Student: How does a nanobody hold a site where acidic side chains sit among small hydrophobic patches? My target is a Pseudomonadota inorganic pyrophosphatase, the enzyme that splits pyrophosphate.

Target: MSFAKVPAGKDAPNDIYVIVENPAKTPNTKYEVDKDMDCLIVDRFAPTMLSFPAHYGYINKTLGGDGDPVDAFVLTDINVVPGAVIRCKPIGMLVTEDESGMDEKLICVPHEKLDRRSAKFNDLDDVDDLFKAQLEHFYKHYKDLEEGKWVKISGWGNAAEAKEVIVKGIENYEG

Starting nanobody: DVQLQASGGGSVQAGGSLRLSCVASQNVSNFKFVGWYRQVPGSQRERVALIIGNYIVYAGSVEGRFTISRDNAKNSIYLQMNNLKPEDSAVYYCRAYKDSHYWGQGTQVTVSS

Backbone model:
Amino acid sequence: MSFAKVPAGKDAPNDIYVIVENPAKTPNTKYEVDKDMDCLIVDRFAPTMLSFPAHYGYINKTLGGDGDPVDAFVLTDINVVPGAVIRCKPIGMLVTEDESGMDEKLICVPHEKLDRRSAKFNDLDDVDDLFKAQLEHFYKHYKDLEEGKWVKISGWGNAAEAKEVIVKGIENYEG
Amino acid sequence: DVQLQASGGGSVQAGGSLRLSCVASQNVSNFKFVGWYRQVPGSQRERVALIIGNYIVYAGSVEGRFTISRDNAKNSIYLQMNNLKPEDSAVYYCRAYKDSHYWGQGTQVTVSS
């Protein structure tokens, strides 16, 4: 399996691939794809008992504003393994702020070819209000046990704004 | 390596039209994306139009007035610029990406009042 070869999408920005580093509700282990070793590593054992409320990963062959690939959540109740590549459509985004600055994170659902139930999710307003509140609660608290670290949600974006982040990420990528 | 040759710039009065051309040294279907950018002195180069696969995006300031296209048979990328405004005056650069970023040398567009 080579993560380095995964394209940004089948037809980006509408049809994208998300490499899931950290599946939803995973215990206290934070995984990352190591770009040099081209494998999934344990980045750290997190001190918090909070877990990601949705599958979390990145879009390969993109460069986000923080110098890393564009991050993404994938909203589904279906379990995946760490390192799974999911074909997705973007429906929105959130902006987080931490001690190092601002970062954009996509909100995606599985592509409709993969899961027909995704057809009803097309924009930020289709995302459940409780889920948005859970994400805000998660980010507010998940670094509480790490000295000098914090995260908060500073904004939300619609599907068009999410697609622009993907386009900029592709545009800025330096192979 | 890829070479890009931009042309078609010139002077035109406001409301006029120009068509920019960019000829590539290889088939334009080989590129992951192609686009047009512009730069005024003292400013950063900004996106005008981009093609990524089947997706086309325009800068808001040019949407509805400019059309990007490509012709695989002629290894060319075009920018049709209609209803030109003085604020469109800039050096226009074509861009292509495959495994590296490639830029044309630019072509000047000057729109007078």

Tutor: It has to find partners for the charges while covering the greasy parts. The structures are computed, and each change in binding is likewise a prediction rather than a measurement. Numbering runs sequentially along each chain, not by an antibody scheme.

At the start, the binder's F33, L50, I52 and Y55 lie against a target helix bearing V167, I170 and E171, with Y55 also reaching the target's P13 and N14. Framework R47 forms salt bridges to target E164 and E171, and framework Y37 hydrogen-bonds to E171. CDR3 bonds to backbone near the end of the target chain.

Student: What do V34→M in CDR1 and Y97→K in CDR3 do together?

Tutor: The modelled interaction gets stronger, and this mutant becomes the current lead. Neither residue at 34 has a steady hold on the target. K97 keeps the tyrosine's hydrogen bond to the backbone of target G175, and its positive charge may suit that acidic chain end, though neither swap is isolated.

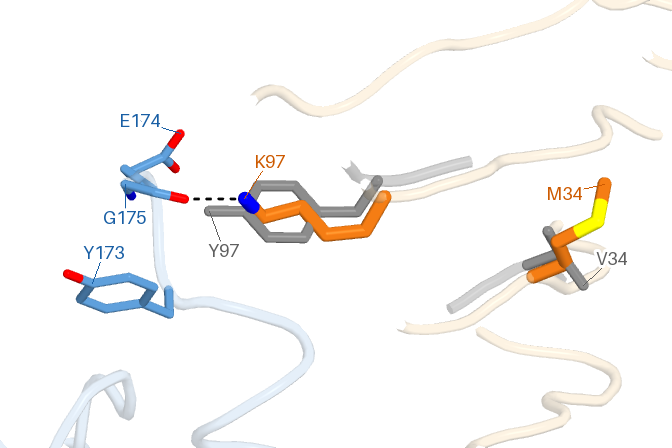
Y97→K and V34→M with target Y173, E174 and G175; in close-ups, old side chains are gray, new ones orange and target residues blue. Only one of the repeated predictions is pictured each time, with dashes for its possible hydrogen bonds; the text follows the consensus of the predictions, so the two can differ.

Student: What about F33→R in CDR1, with L50→F, I52→A and Y55→D in CDR2?

Tutor: This mutant is far less likely to bind, by the model, and has no reliable placement. The original residues cover target P13, N14, V167, I170 and E171. Introducing charges and shrinking I52 probably spoils that largely nonpolar surface.

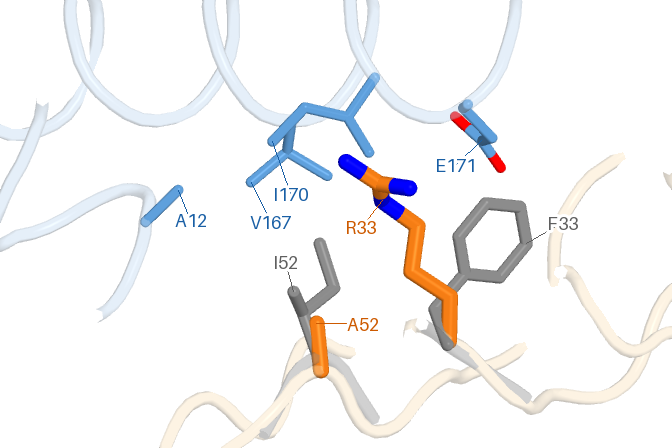
F33→R and I52→A, laid onto the lead's pose, with target A12, V167, I170 and E171.

Student: And F33→H with L50→I?

Tutor: Computed binding drops sharply, and the pose is uncertain. In the lead, F33 rests against target I170 and E171, and L50 against E171. A more polar ring or a shifted branch could upset that fit.

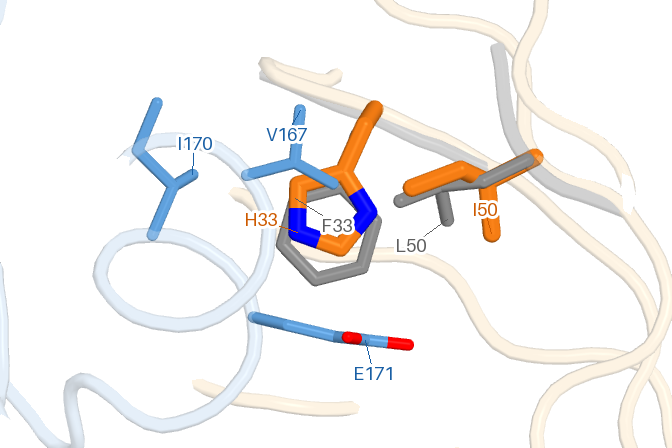
F33→H and L50→I, laid onto the lead's pose, with target V167, I170 and E171.

Student: How does K32→V in CDR1 fare?

Tutor: It is predicted to bind more tightly and joins the current lead. K32 sits near the target's K61, positive beside positive, whereas valine is neutral and just grazes target I170. Relief of repulsion is the likely reason.

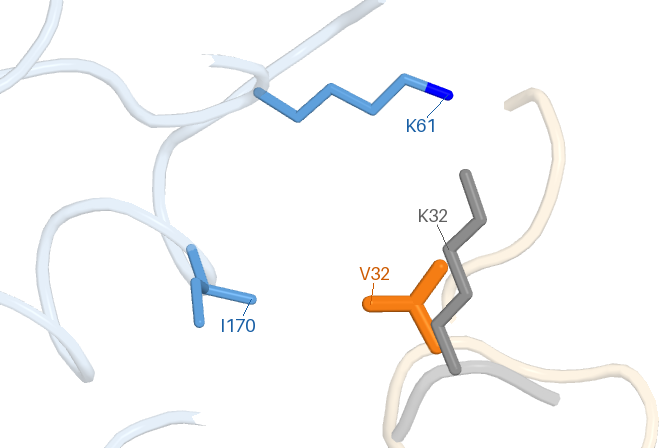
K32→V with target K61 and I170.

Student: What does L50→F do alone?

Tutor: The modelled interaction gets weaker, so leucine stays. The ring presses against target V167 and E171, which leucine only brushes in this lead. But binder I52 loses target V167 and binder Y55 loses target N14, suggesting that the bulk displaces its neighbours.

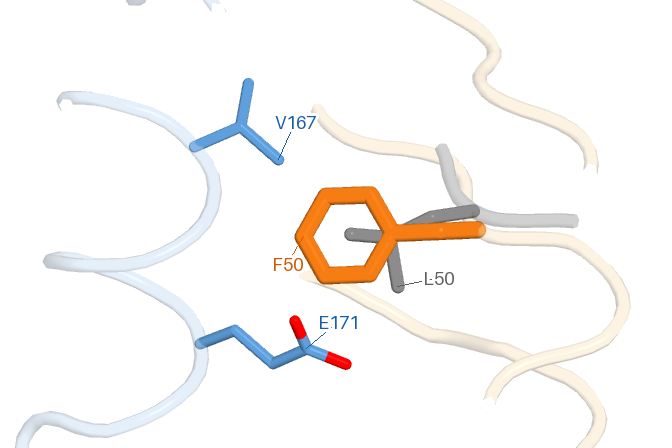
L50→F with target V167 and E171.

Student: And L50→H with I52→V?

Tutor: Predicted binding is much weaker, and no convincing complex emerges. A polar ring at 50 may fit poorly beside target V167, and valine may fall short of V167 and I170, both of which I52 reaches.

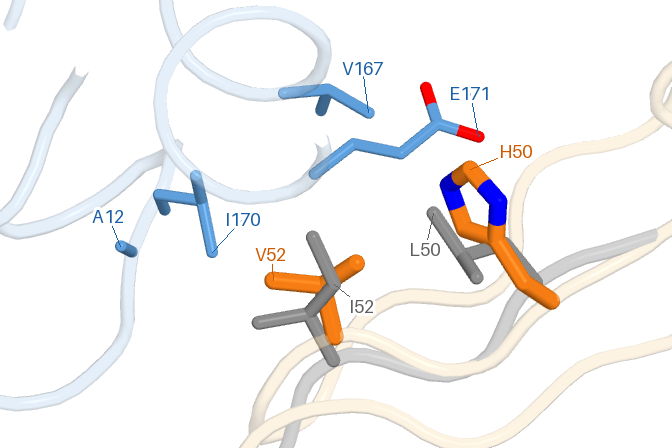
I52→V and L50→H, laid onto the lead's pose, with target A12, V167, I170 and E171.

Student: What happens with H101→Y in CDR3?

Tutor: Computed binding goes down a long way. Histidine hydrogen-bonds to the backbone of target Y173; tyrosine keeps that, adds bonds to the backbones of E171 and N172, and leans on E174. Binder R95 loses its backbone bond to E171, but the contacts don't really explain so large a fall.

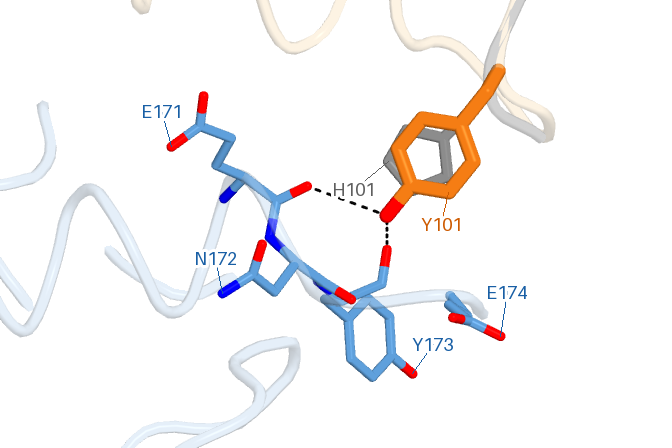
H101→Y with target E171, N172, Y173 and E174.

Student: V57→A, in CDR2?

Tutor: Predicted binding is about level, and the lead keeps valine. V57 skims target E164 and V167, alanine only V167. Binder L50 settles closer to V167 and E171 while Y55 loses target N14, so the changes may cancel.

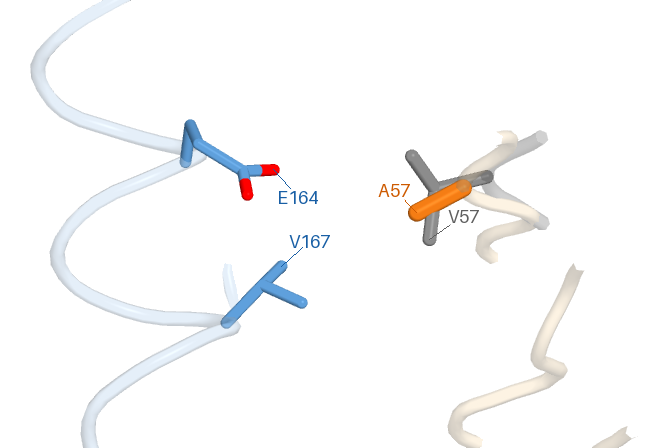
V57→A with target E164 and V167.

Student: What about R95→K in CDR3?

Tutor: The modelled interaction is essentially unchanged, and arginine stays. R95 makes a salt bridge and a backbone hydrogen bond to target E171, which lysine hardly reaches, and binder I52 also loses target I170. Those losses don't account for the tie, though keeping a positive charge nearby may be enough.

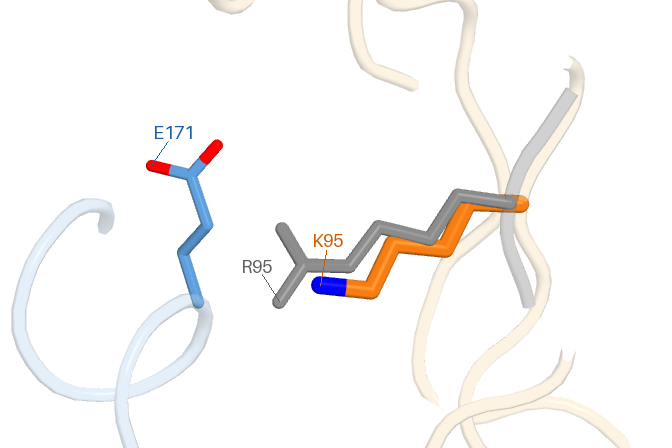
R95→K with target E171.

Student: And F33→I with Y55→V?

Tutor: By the model, this mutant is much less likely to bind. I33 still meets target I170 and E171, but V55 touches D11 in place of P13, N14 and V167. Binder L50 gains contact with E171, while Y37 stops nestling against it and K97 loses its bond to target G175. Valine seems too short to span loop and helix, although I33 may share the blame.

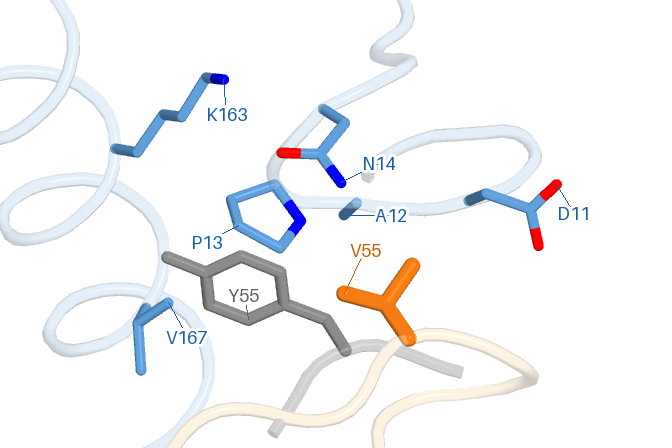
Y55→V with target D11, A12, P13, N14, K163 and V167.

Student: How about F33→K, Y55→I, R95→Y and K97→R?

Tutor: Computed binding falls steeply, with no trustworthy pose. The rings covering target P13, V167 and I170 are gone, as is the arginine paired with E171, and the partner of G175 is altered. No single cause can be picked out.

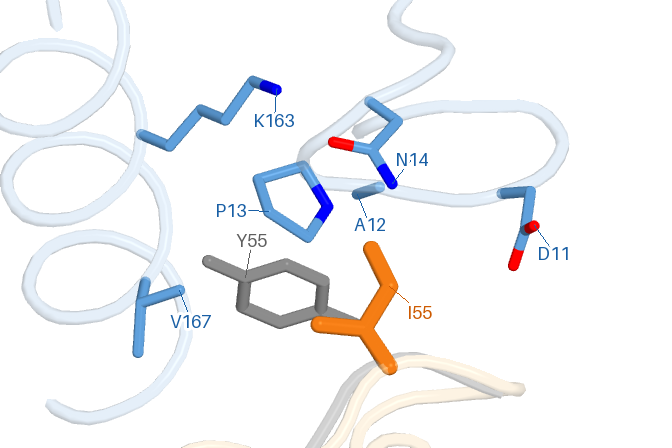
Y55→I, laid onto the lead's pose, with target D11, A12, P13, N14, K163 and V167.

Student: What does K97→L do?

Tutor: It is predicted to bind far more weakly. Leucine's side chain cannot donate a hydrogen bond, and the link to target G175 gives way to a faint touch on I170, which binder I52 now loses. This end of the target appears to want a polar partner.

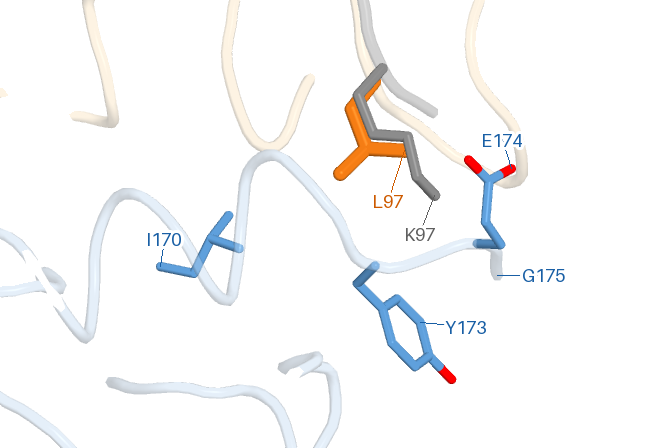
K97→L with target I170, Y173, E174 and G175.

Student: R95→P with D99→N, both in CDR3?

Tutor: The modelled interaction gets much weaker, and the binder's position is unresolved. D99 only brushes target E174 and G175. Proline, however, removes the charge facing target E171 and may distort the base of CDR3.

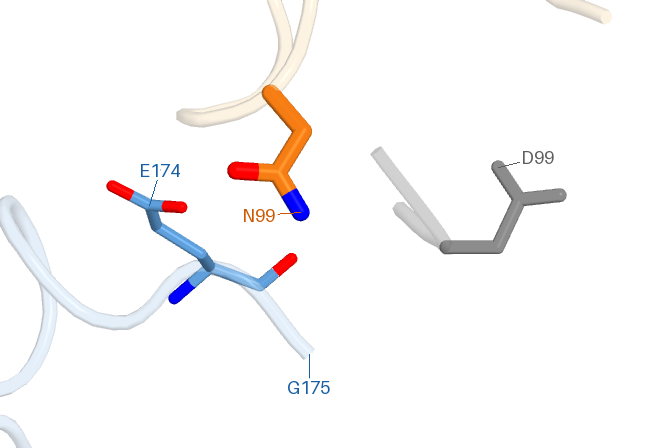
D99→N, laid onto the lead's pose, with target E174 and G175.

Student: And G53→P, N54→A and Y55→H in CDR2, with K98→R in CDR3?

Tutor: This mutant is far less likely to bind, by the model. P53 and R98 lose light contacts with target D11 and G175, respectively, while A54 still grazes D11. H55 keeps target P13 and hydrogen-bonds to N14, but leaves V167. Binder L50 closes on target E171, Y37 loosens from it, and I52 loses I170. Poorer coverage of the helix is a plausible cause.

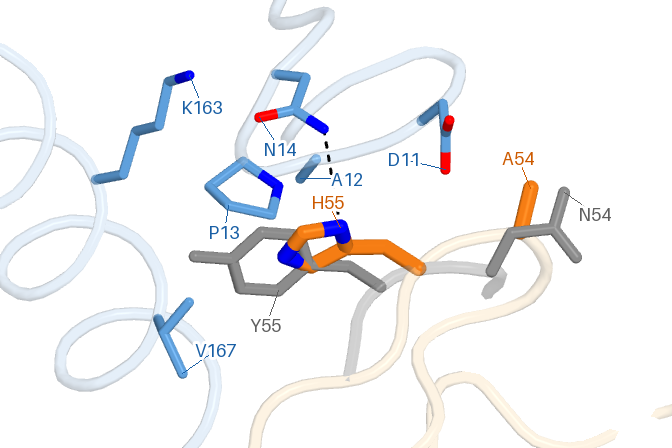
Y55→H and N54→A with target D11, A12, P13, N14, K163 and V167.

Student: What about D99→N alone?

Tutor: Computed binding holds about steady, and the swap isn't kept. Either residue only skims target E174 and G175. That points to R95→P as the trouble in the earlier pair.

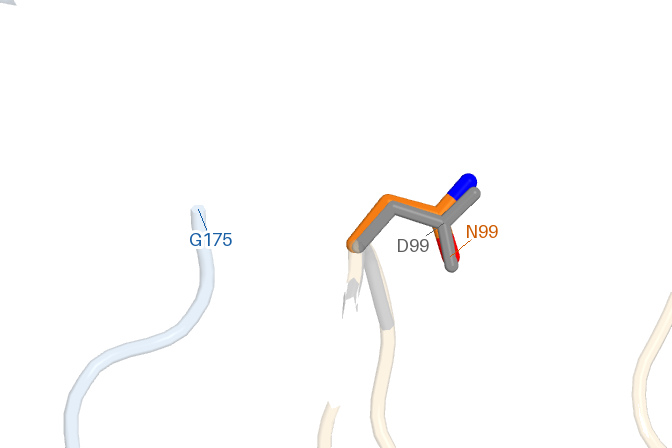
D99→N with target G175.

Student: G53→S with K97→Y?

Tutor: Predicted binding is weaker. S53 gains a hydrogen bond to target D11, and binder Y55 trades target N14 for K163. Y97 sits loosely by target Y173 and G175, without lysine's hydrogen bond. That fits a preference for lysine at 97, though serine's part is unknown.

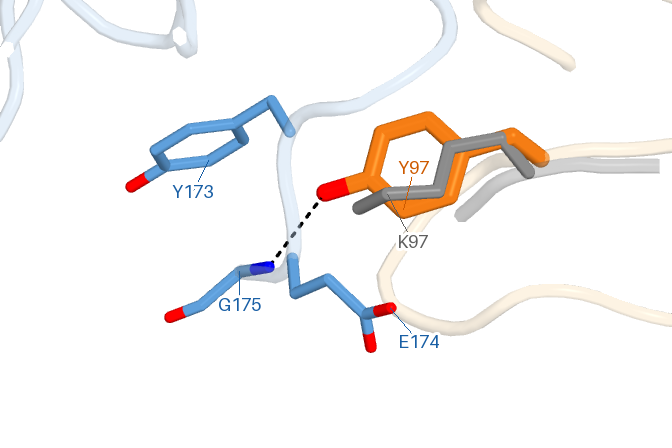
K97→Y with target Y173, E174 and G175.

Student: And N30→T in CDR1, with I52→L, G53→E and N54→S in CDR2?

Tutor: The modelled interaction gets stronger, making this the current lead. Position 30 has no steady target contact either way, and L52 keeps target I170 but gives up V167. Where G53 and N54 only grazed target D11, E53 lies against it and S54 hydrogen-bonds to it through both backbone and side chain. Binder L50 also closes on target E171, and K97 on Y173. A firmer hold on D11 may explain the gain, despite E53's like charge, but no swap can be credited alone.

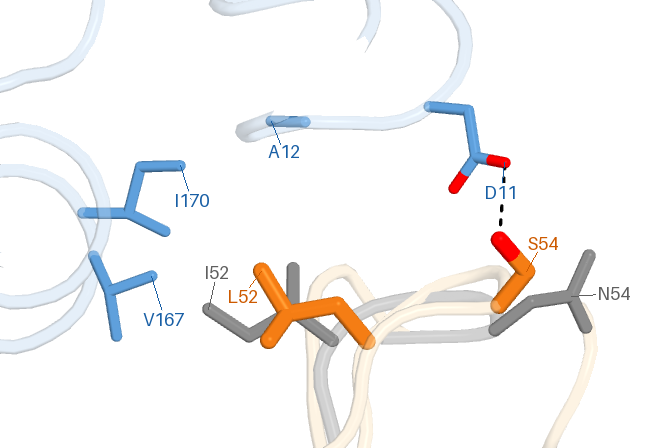
I52→L and N54→S with target D11, A12, V167 and I170.

Student: Which design comes out best overall?

Tutor: That one, carrying N30→T, K32→V, V34→M, I52→L, G53→E, N54→S and Y97→K. It is predicted to bind far more tightly than the start, and its modelled interface is confident.

Final design: DVQLQASGGGSVQAGGSLRLSCVASQNVSTFVFMGWYRQVPGSQRERVALILESYIVYAGSVEGRFTISRDNAKNSIYLQMNNLKPEDSAVYYCRAKKDSHYWGQGTQVTVSS

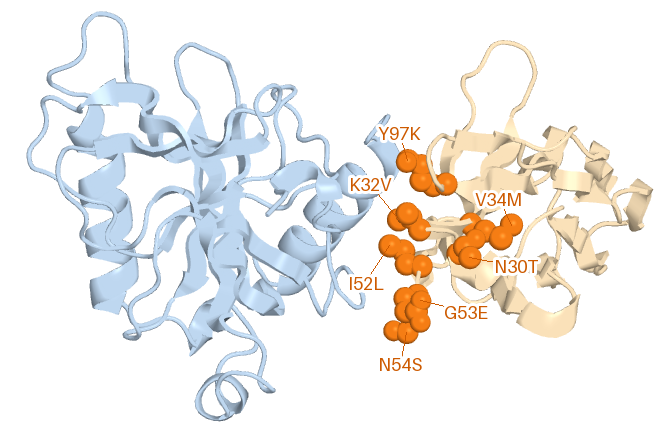
The final complex, with the target pale blue, the binder pale orange and side chains that differ from the start as orange spheres.

Student: So what does this target want from a binder?

Tutor: The predictions favor a close-fitting hydrophobic patch with polar partners around it. Binder F33 and Y55 supply rings, and L50, L52 and V57 aliphatic side chains, over target P13, V167, I170 and E171. Binder Y37, R47 and R95 answer E171 with hydrogen bonds and positive charge, with R47 also pairing with target E164. K97 and H101 bond to the backbone at the target's chain end, and S54 to its D11.

Alanine at binder position 57, lysine at 95 and asparagine at 99 are each tolerated. The predictions argue against a positive charge at 32, larger rings at 50 or 101, leucine at 97 and probably proline at 95. Every mutant replacing F33 or Y55 also fares much worse in the model, though always with other swaps alongside, so those rings are safest left in place.